Scientist: The target is the Fe/S biogenesis protein NfuA from Teredinibacter turnerae: MLNVTITDSAQTYLRELLEKQACEGIGIRMFVSNPGTPQAETCIAYCRPGEAEEADHVMELSGFNAYFEDRSVPFLDEAKVDYAPDKMGGQLTIRAPNSKMPKISDDSPIEDKINYVLYNEVNPGLASHGGNVSLERLTDDGMAILRFGGGCQGCSAVDMTLKQGVEKTLMERIPELAGVRDVTDHSDKSNAYY

The starting minibinder is: QSPAQRILELLRAEDRRGIVALLKEVYARQRDPNGNVVLVQMERRGGRPEEVVLRIVQLDPGELMLFVRLEFGDEQRFWIIPTNQ

Structure prediction before any mutation:
Amino acid sequence: MLNVTITDSAQTYLRELLEKQACEGIGIRMFVSNPGTPQAETCIAYCRPGEAEEADHVMELSGFNAYFEDRSVPFLDEAKVDYAPDKMGGQLTIRAPNSKMPKISDDSPIEDKINYVLYNEVNPGLASHGGNVSLERLTDDGMAILRFGGGCQGCSAVDMTLKQGVEKTLMERIPELAGVRDVTDHSDKSNAYY
Amino acid sequence: QSPAQRILELLRAEDRRGIVALLKEVYARQRDPNGNVVLVQMERRGGRPEEVVLRIVQLDPGELMLFVRLEFGDEQRFWIIPTNQ
Repeated sequence: MLNVTITDSAQTYLRELLEKQACEGIGIRMFVSNPGTPQAETCIAYCRPGEAEEADHVMELSGFNAYFEDRSVPFLDEAKVDYAPDKMGGQLTIRAPNSKMPKISDDSPIEDKINYVLYNEVNPGLASHGGNVSLERLTDDGMAILRFGGGCQGCSAVDMTLKQGVEKTLMERIPELAGVRDVTDHSDKSNAYY
Repeated sequence: QSPAQRILELLRAEDRRGIVALLKEVYARQRDPNGNVVLVQMERRGGRPEEVVLRIVQLDPGELMLFVRLEFGDEQRFWIIPTNQ
């Protein structure tokens, strides 16, 4: 279900832009590149007659249409397009809270819940120490195998405290998770499921 | 001073003439085969490093779009810059 807000001021700005194109029926097309990753970008392009895809969602706006790539729609949930005047002719802003990681529910796979927590709660904190963490894999019995990167790879007291905090956060936020392991701790028989 | 730093300074200053001139220069010199310029600048906010990604794309003849986003966050900003004149 398409859930994007385009404010009245953004519609006015976009309509004026489109009118300058001297192209009857021109609209805009929105899509997310690299959706569900930290590199996700919400993109806007002109959409000339015939350029829309069959599966595009259509929003009728004041004086033009906005088209939305079907696969992008989950990542655009709760997105808002706004306009702010400035001395450079104005700026559009797009706030897309789910573009890098779609909203999850109780029914989401455990992997998606892990990735959501890592992206929203864990990695922002690790970045201040030059580190990051990703899910290497989820075992059949629900063990999350994590790969720590950057400045968090070591065994220093600080690194171990950071890793323990990541584990605690995941276990608190995802009660169905059986446990958490660093990928380098795979010689243990509990990791034999590899 | 990197092109990304110069662009960010001009945006903060809201210097329309400066940004038009700089975007035209950078786009002409650095666009890739797909018609994009992508610049990545490391910034520190409150001691926390974060990448700022800038993208310049030609929307139409005579129009460049400047896209700016942060590594962490959900907000992206766009300026559509006429280059004819």

Colleague: All the structures and binding effects we discuss are computed predictions, not laboratory measurements.

Scientist: What happens with Asp74Tyr in a binder loop, plus Gln76Tyr and Trp79Gln in strand 4?

Colleague: This mutant is expected to reduce affinity greatly, so the start remains the working design. Tyr74 reaches the target's Tyr119 and Pro124 but gives up aspartate's salt bridge with Arg95. Tyr76 hydrogen-bonds to the target backbone at Ala40 instead of Thr42. Gln79 still meets the target's Asp86, Met88 and Gln91, though without tryptophan's broad ring, and the whole binder shifts. The lost charge pair may matter, but the edits' effects cannot be separated.

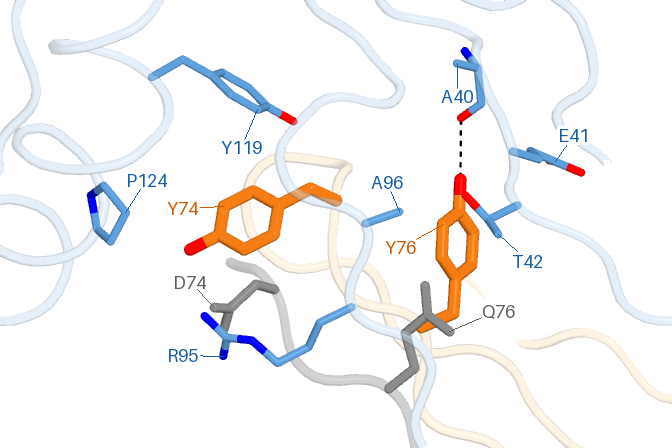
Asp74Tyr and Gln76Tyr near target Glu41, Thr42, Arg95 and Tyr119, with the old binder overlaid on the new pose, old side chains gray, new ones orange and target residues blue. The close-ups each come from a single predicted structure, whose polar contacts are dashed; some don't hold up in repeat predictions, and the text doesn't count them.

Scientist: What about Leu59Met, in strand 2?

Colleague: That edit is expected to enhance affinity, and it enters the working design. Leucine rests against the target's Tyr46, while methionine touches both Ala45 and Tyr46. Its flexible, unbranched chain may fit this surface more comfortably than leucine does, although the added contact need not be the cause.

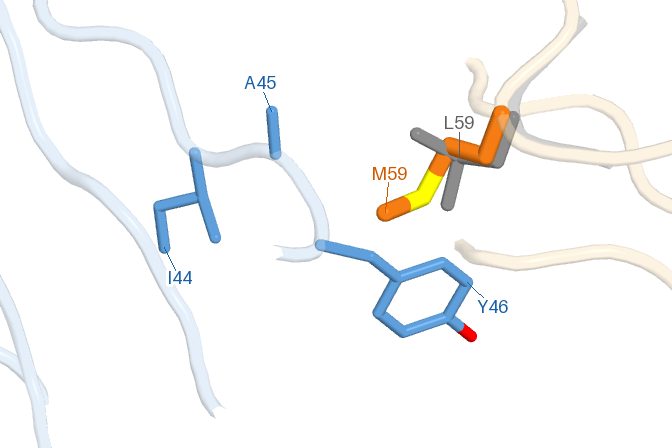
Leu59Met beside target Ile44, Ala45 and Tyr46.

Scientist: And Asp15Met in a loop, Ile19Tyr in helix 2 and Arg69Met in strand 3?

Colleague: Together they are expected to reduce affinity sharply, and none is kept. Beforehand, Asp15 grazes the target's Met88, Ile19 sits against it, and Arg69 forms a salt bridge with target Glu41. The mutant cannot be placed reliably on the target, so its contacts are unknown. Losing the positive charge or crowding Met88 with a larger ring are both possible explanations.

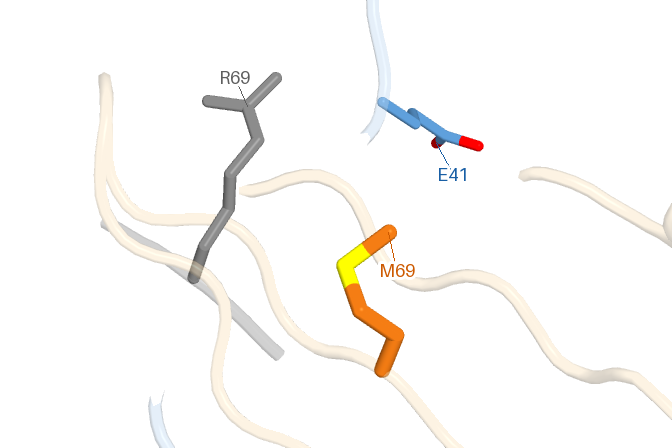
Arg69Met near target Glu41, with the old binder overlaid on the new pose.

Scientist: How do the helix edits Ala13Asn and Arg16Lys fare with the loop edit Gly73Ser?

Colleague: They are expected to leave affinity about the same, so the working design stands. Binder position 13 has no lasting contact with either side chain. Lys16 leans on target Met88 as arginine does, and Ser73 preserves the hydrogen bond to target Lys100. That bond uses the binder's backbone, which may be why it survives a new side chain.

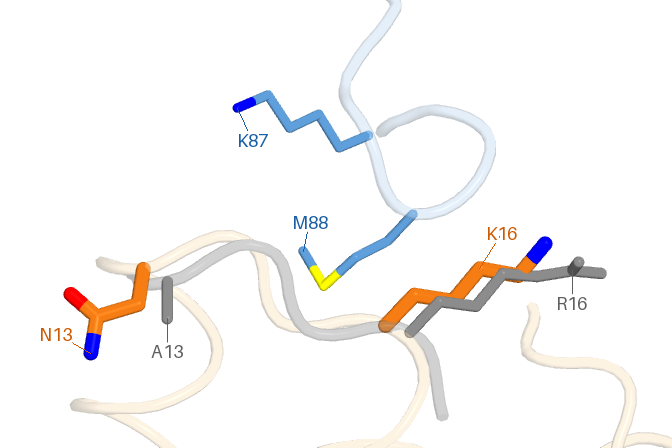
Arg16Lys and Ala13Asn with target Lys87 and Met88.

Scientist: What do Arg48Glu and Asp60Ala in strand 2 do alongside Phe67Ser in strand 3?

Colleague: This combination is expected to enhance affinity and becomes the working design. Binder position 48 has no stable contact before or after. Ala60 stays against target Tyr46 but loses aspartate's salt bridge to the target's own Arg48, and Ser67 gives up phenylalanine's contact with target Glu41. Those losses hardly explain a gain. However, the binder's Met65 and Phe78 now both reach target Ile44, so the smaller side chains may let the hydrophobic surfaces settle together.

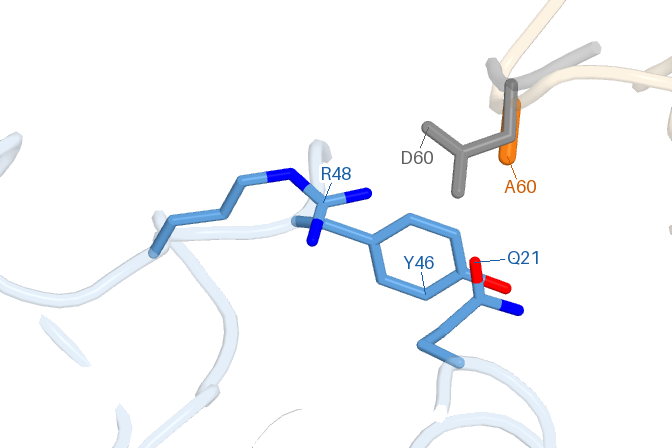
Asp60Ala near target Gln21, Tyr46 and Arg48.

Scientist: Suppose we combine Ile19Leu and Arg29Ala in helix 2 with Trp79Tyr.

Colleague: That is expected to reduce affinity by a large margin, and the mutant is set aside. Leu19 loses touch with target Met88, as do the binder's Leu11 and Arg16. Tyr79 still lies against the target's Met88 and Gln91 but lacks tryptophan's hydrogen bond to Asp86. Binder position 29 has no steady partner either way. A general loosening around Met88 is a plausible cause, though it cannot be assigned to one edit.

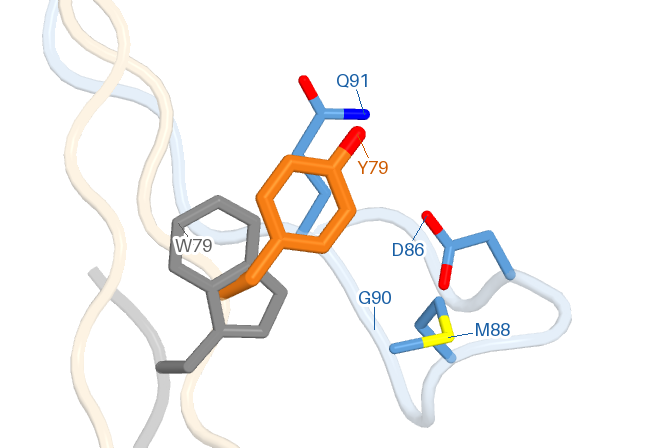
Trp79Tyr among target Asp86, Met88, Gly90 and Gln91.

Scientist: What about Val40Arg in strand 1, Leu70Arg in strand 3 and Gly73Ser?

Colleague: These are expected to enhance affinity, and all three join the working design. Arg40, like valine, makes no lasting contact. Arg70 brushes target Lys100, where leucine has no stable contact, and Ser73 keeps the backbone bond to that lysine. Nearby, binder Glu71 regains a backbone hydrogen bond to Lys100, binder Glu75 meets target Thr93, and binder Arg69 no longer sits close to Lys100's like charge. The benefit may therefore come indirectly, from a better-seated loop.

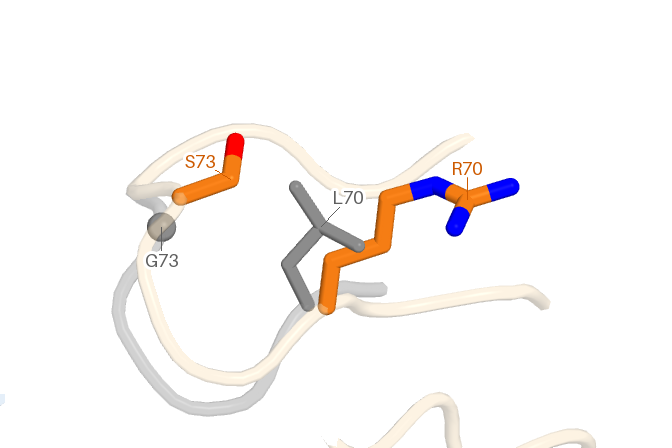
Gly73Ser and Leu70Arg, with no target residue near enough to be drawn.

Scientist: How does Phe78His do, in strand 4?

Colleague: Predicted affinity hardly changes, and Phe78 stays. Histidine keeps the backbone hydrogen bond to target Leu92 and the packing against Leu92 and Ile94, while losing target Ile44. A more polar ring seems tolerable while the pairing between strands holds.

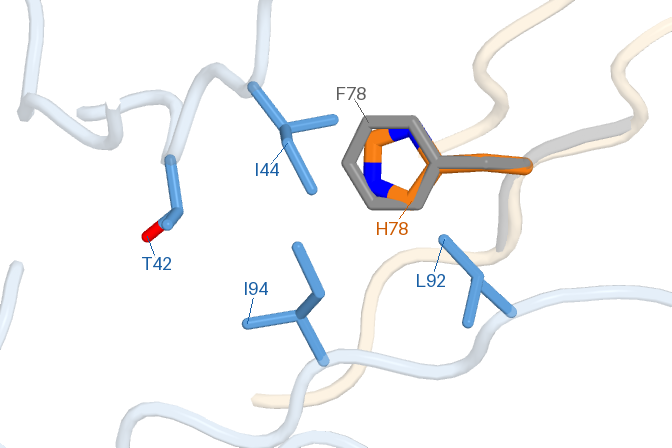
Phe78His with target Thr42, Ile44, Leu92 and Ile94.

Scientist: And Ile19Leu by itself?

Colleague: It is expected to leave affinity much as it is, so Ile19 remains. Both isomers touch target Met88. Binder Arg16 gains a hydrogen bond to that residue's backbone, while binder Leu11 loses contact with it and Glu14 loses its bond to target Lys87. Leucine is thus tolerated here, although the working design has changed since it appeared with Arg29Ala and Trp79Tyr.

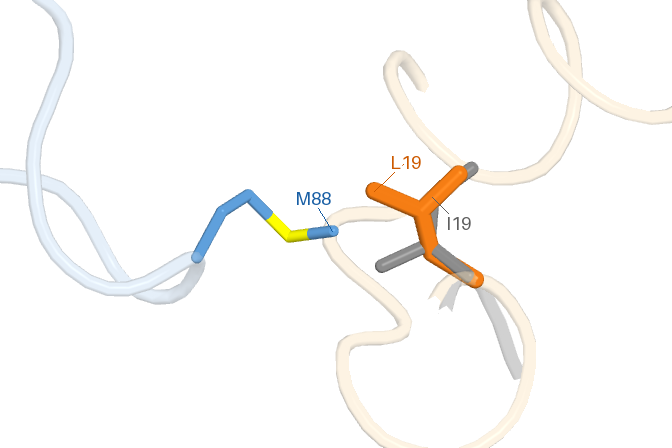
Ile19Leu beside target Met88, with the old binder overlaid on the new pose.

Scientist: What does Met59Val do?

Colleague: No real change in affinity is expected, and methionine is retained. Valine keeps the contact with target Tyr46 but loses Ala45. Since leucine also touches only Tyr46, reaching Ala45 does not by itself explain methionine's advantage over leucine.

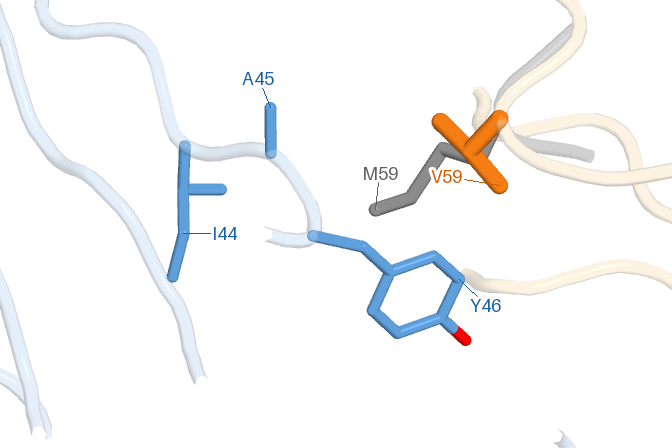
Met59Val beside target Ile44, Ala45 and Tyr46.

Scientist: What about reversing a charge in helix 2 with Arg16Glu?

Colleague: Affinity is expected to hold about steady, and the edit is not adopted. Glutamate lies against target Met88 just as arginine does. Lysine does so too, which suggests that this contact uses the side chain's carbon stem and depends little on its charge.

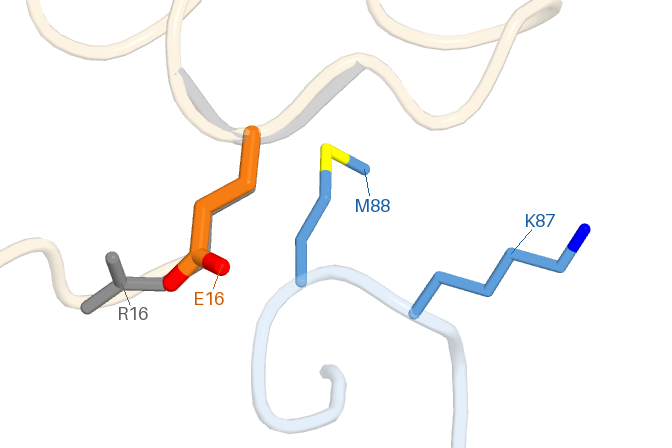
Arg16Glu near target Lys87 and Met88.

Scientist: And Leu10Tyr in helix 1, together with Met59Tyr and Phe78Val?

Colleague: This mutant is expected to have similar affinity, leaving the working design unchanged. Binder position 10 only skims target Met88 in either form. Tyr59 keeps the target's Ala45 and Tyr46 and adds Ile44, including a hydrogen bond to its backbone. Val78 retains the backbone bond to target Leu92 but loses the packing against Ile44, Leu92 and Ile94. Gains and losses may cancel, or each may be small.

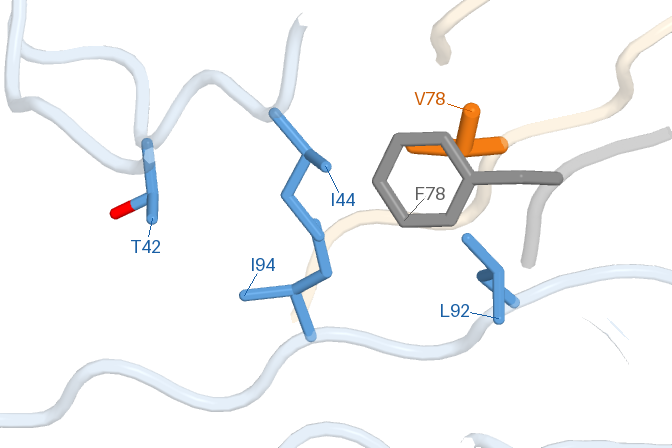
Phe78Val with target Thr42, Ile44, Leu92 and Ile94.

Scientist: How do the loop edits Glu14Trp and Ser73Glu fare with Met59Leu?

Colleague: They are expected to reduce affinity and are not carried forward. Trp14 spreads across the target's Asp86, Lys87 and Met88 but lacks glutamate's hydrogen bond to the Lys87 backbone. Leu59 loses target Ala45, while Glu73 keeps the backbone bond to target Lys100 and adds one to Tyr119. Binder Arg69 also loses its salt bridge with target Glu41 and again lies near Lys100. The return to leucine probably contributes, given the earlier single edit, and the poorer charge pairing may too.

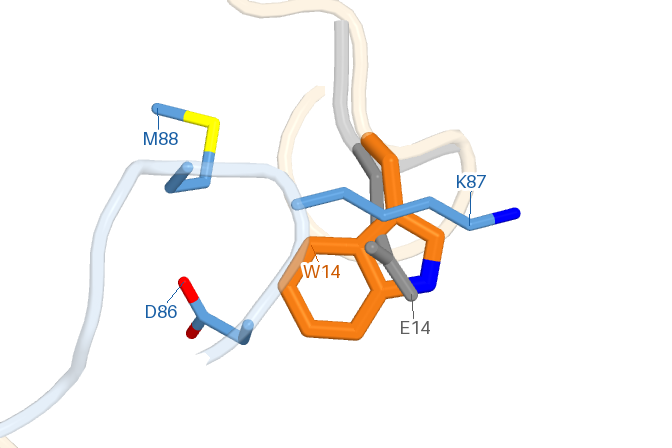
Glu14Trp near target Asp86, Lys87 and Met88, with the old binder overlaid on the new pose.

Scientist: What happens with Ala13Asn, Glu48Arg and, in strand 3, Met65Gln?

Colleague: Expected affinity is about the same, so none is kept. Asn13, like alanine, finds no steady partner. Unlike glutamate, the binder's Arg48 reaches the target's Pro124, Ala127 and Ser128, hydrogen-bonding to the Pro124 backbone. Gln65 trades methionine's packing against target Ile44 for a hydrogen bond to its backbone. Here a wider footprint brings no predicted benefit.

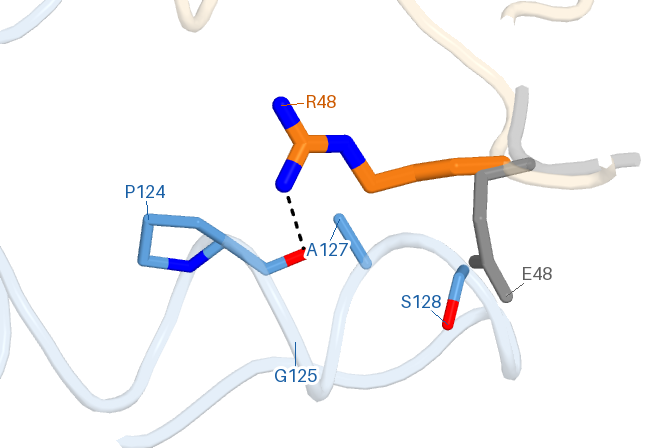
Glu48Arg near target Pro124, Gly125, Ala127 and Ser128, with the old binder overlaid on the new pose.

Scientist: And Trp79Tyr by itself?

Colleague: It is expected to leave affinity essentially unchanged, and Trp79 stays. Tyrosine touches target Gln91 but loses Met88 and the hydrogen bond to Asp86, so neither contact seems indispensable. Ile19Leu and Trp79Tyr are therefore each tolerated alone. Their large predicted loss alongside Arg29Ala could reflect that edit, the combination or the earlier background.

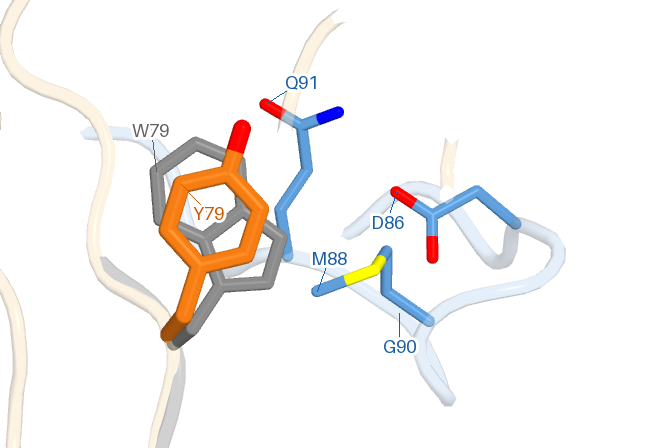
Trp79Tyr with target Asp86, Met88, Gly90 and Gln91.

Scientist: Which design comes out best overall?

Colleague: The working design carrying Val40Arg, Arg48Glu, Leu59Met, Asp60Ala, Phe67Ser, Leu70Arg and Gly73Ser. Together, these edits are expected to enhance affinity greatly over the start. Its sequence is: QSPAQRILELLRAEDRRGIVALLKEVYARQRDPNGNVVLRQMERRGGEPEEVVLRIVQMAPGELMLSVRREFSDEQRFWIIPTNQ

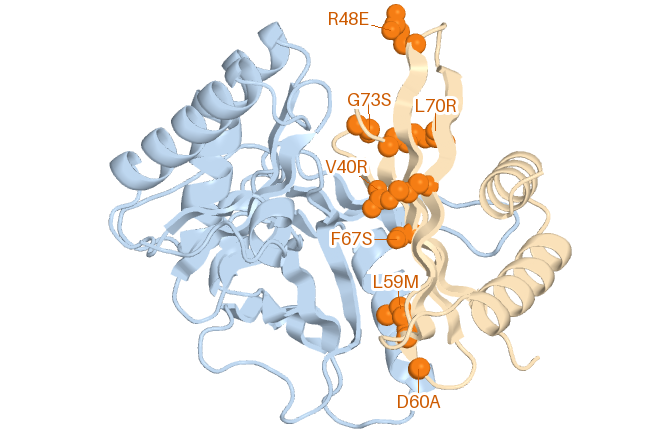
The final complex, with the target pale blue, the binder pale orange and side chains that differ from the start shown as orange spheres.

Scientist: So what does this target want from a binder?

Colleague: The predictions favor a strand and adjoining loop that pair with the target's backbone, joining binder Phe78, Gln76 and Asp74 to target Leu92, Ile94 and Ala96. Around that pairing they favor complementary charges, with Asp74 facing target Arg95, and Arg55 and Arg69 facing target Glu41. The binder's backbone at 71 and 73 holds target Lys100.

Hydrophobic packing supplies much of the rest. Along the target's Ile44 to Tyr46, the predictions prefer methionine to leucine at binder position 59, with valine about as good, and favor small residues at 60 and 67 in combination with Glu48. Binder Ile80 covers target Leu17, while Leu11, Arg16, Ile19 and Trp79 surround target Met88. Taken singly, binder position 16 accepts either charge, 19 accepts leucine, and 78 and 79 accept histidine and tyrosine respectively.

What the predictions disfavor are combined edits that break the salt bridges to target Glu41 or Arg95, or that strip several side chains away from Met88 at once.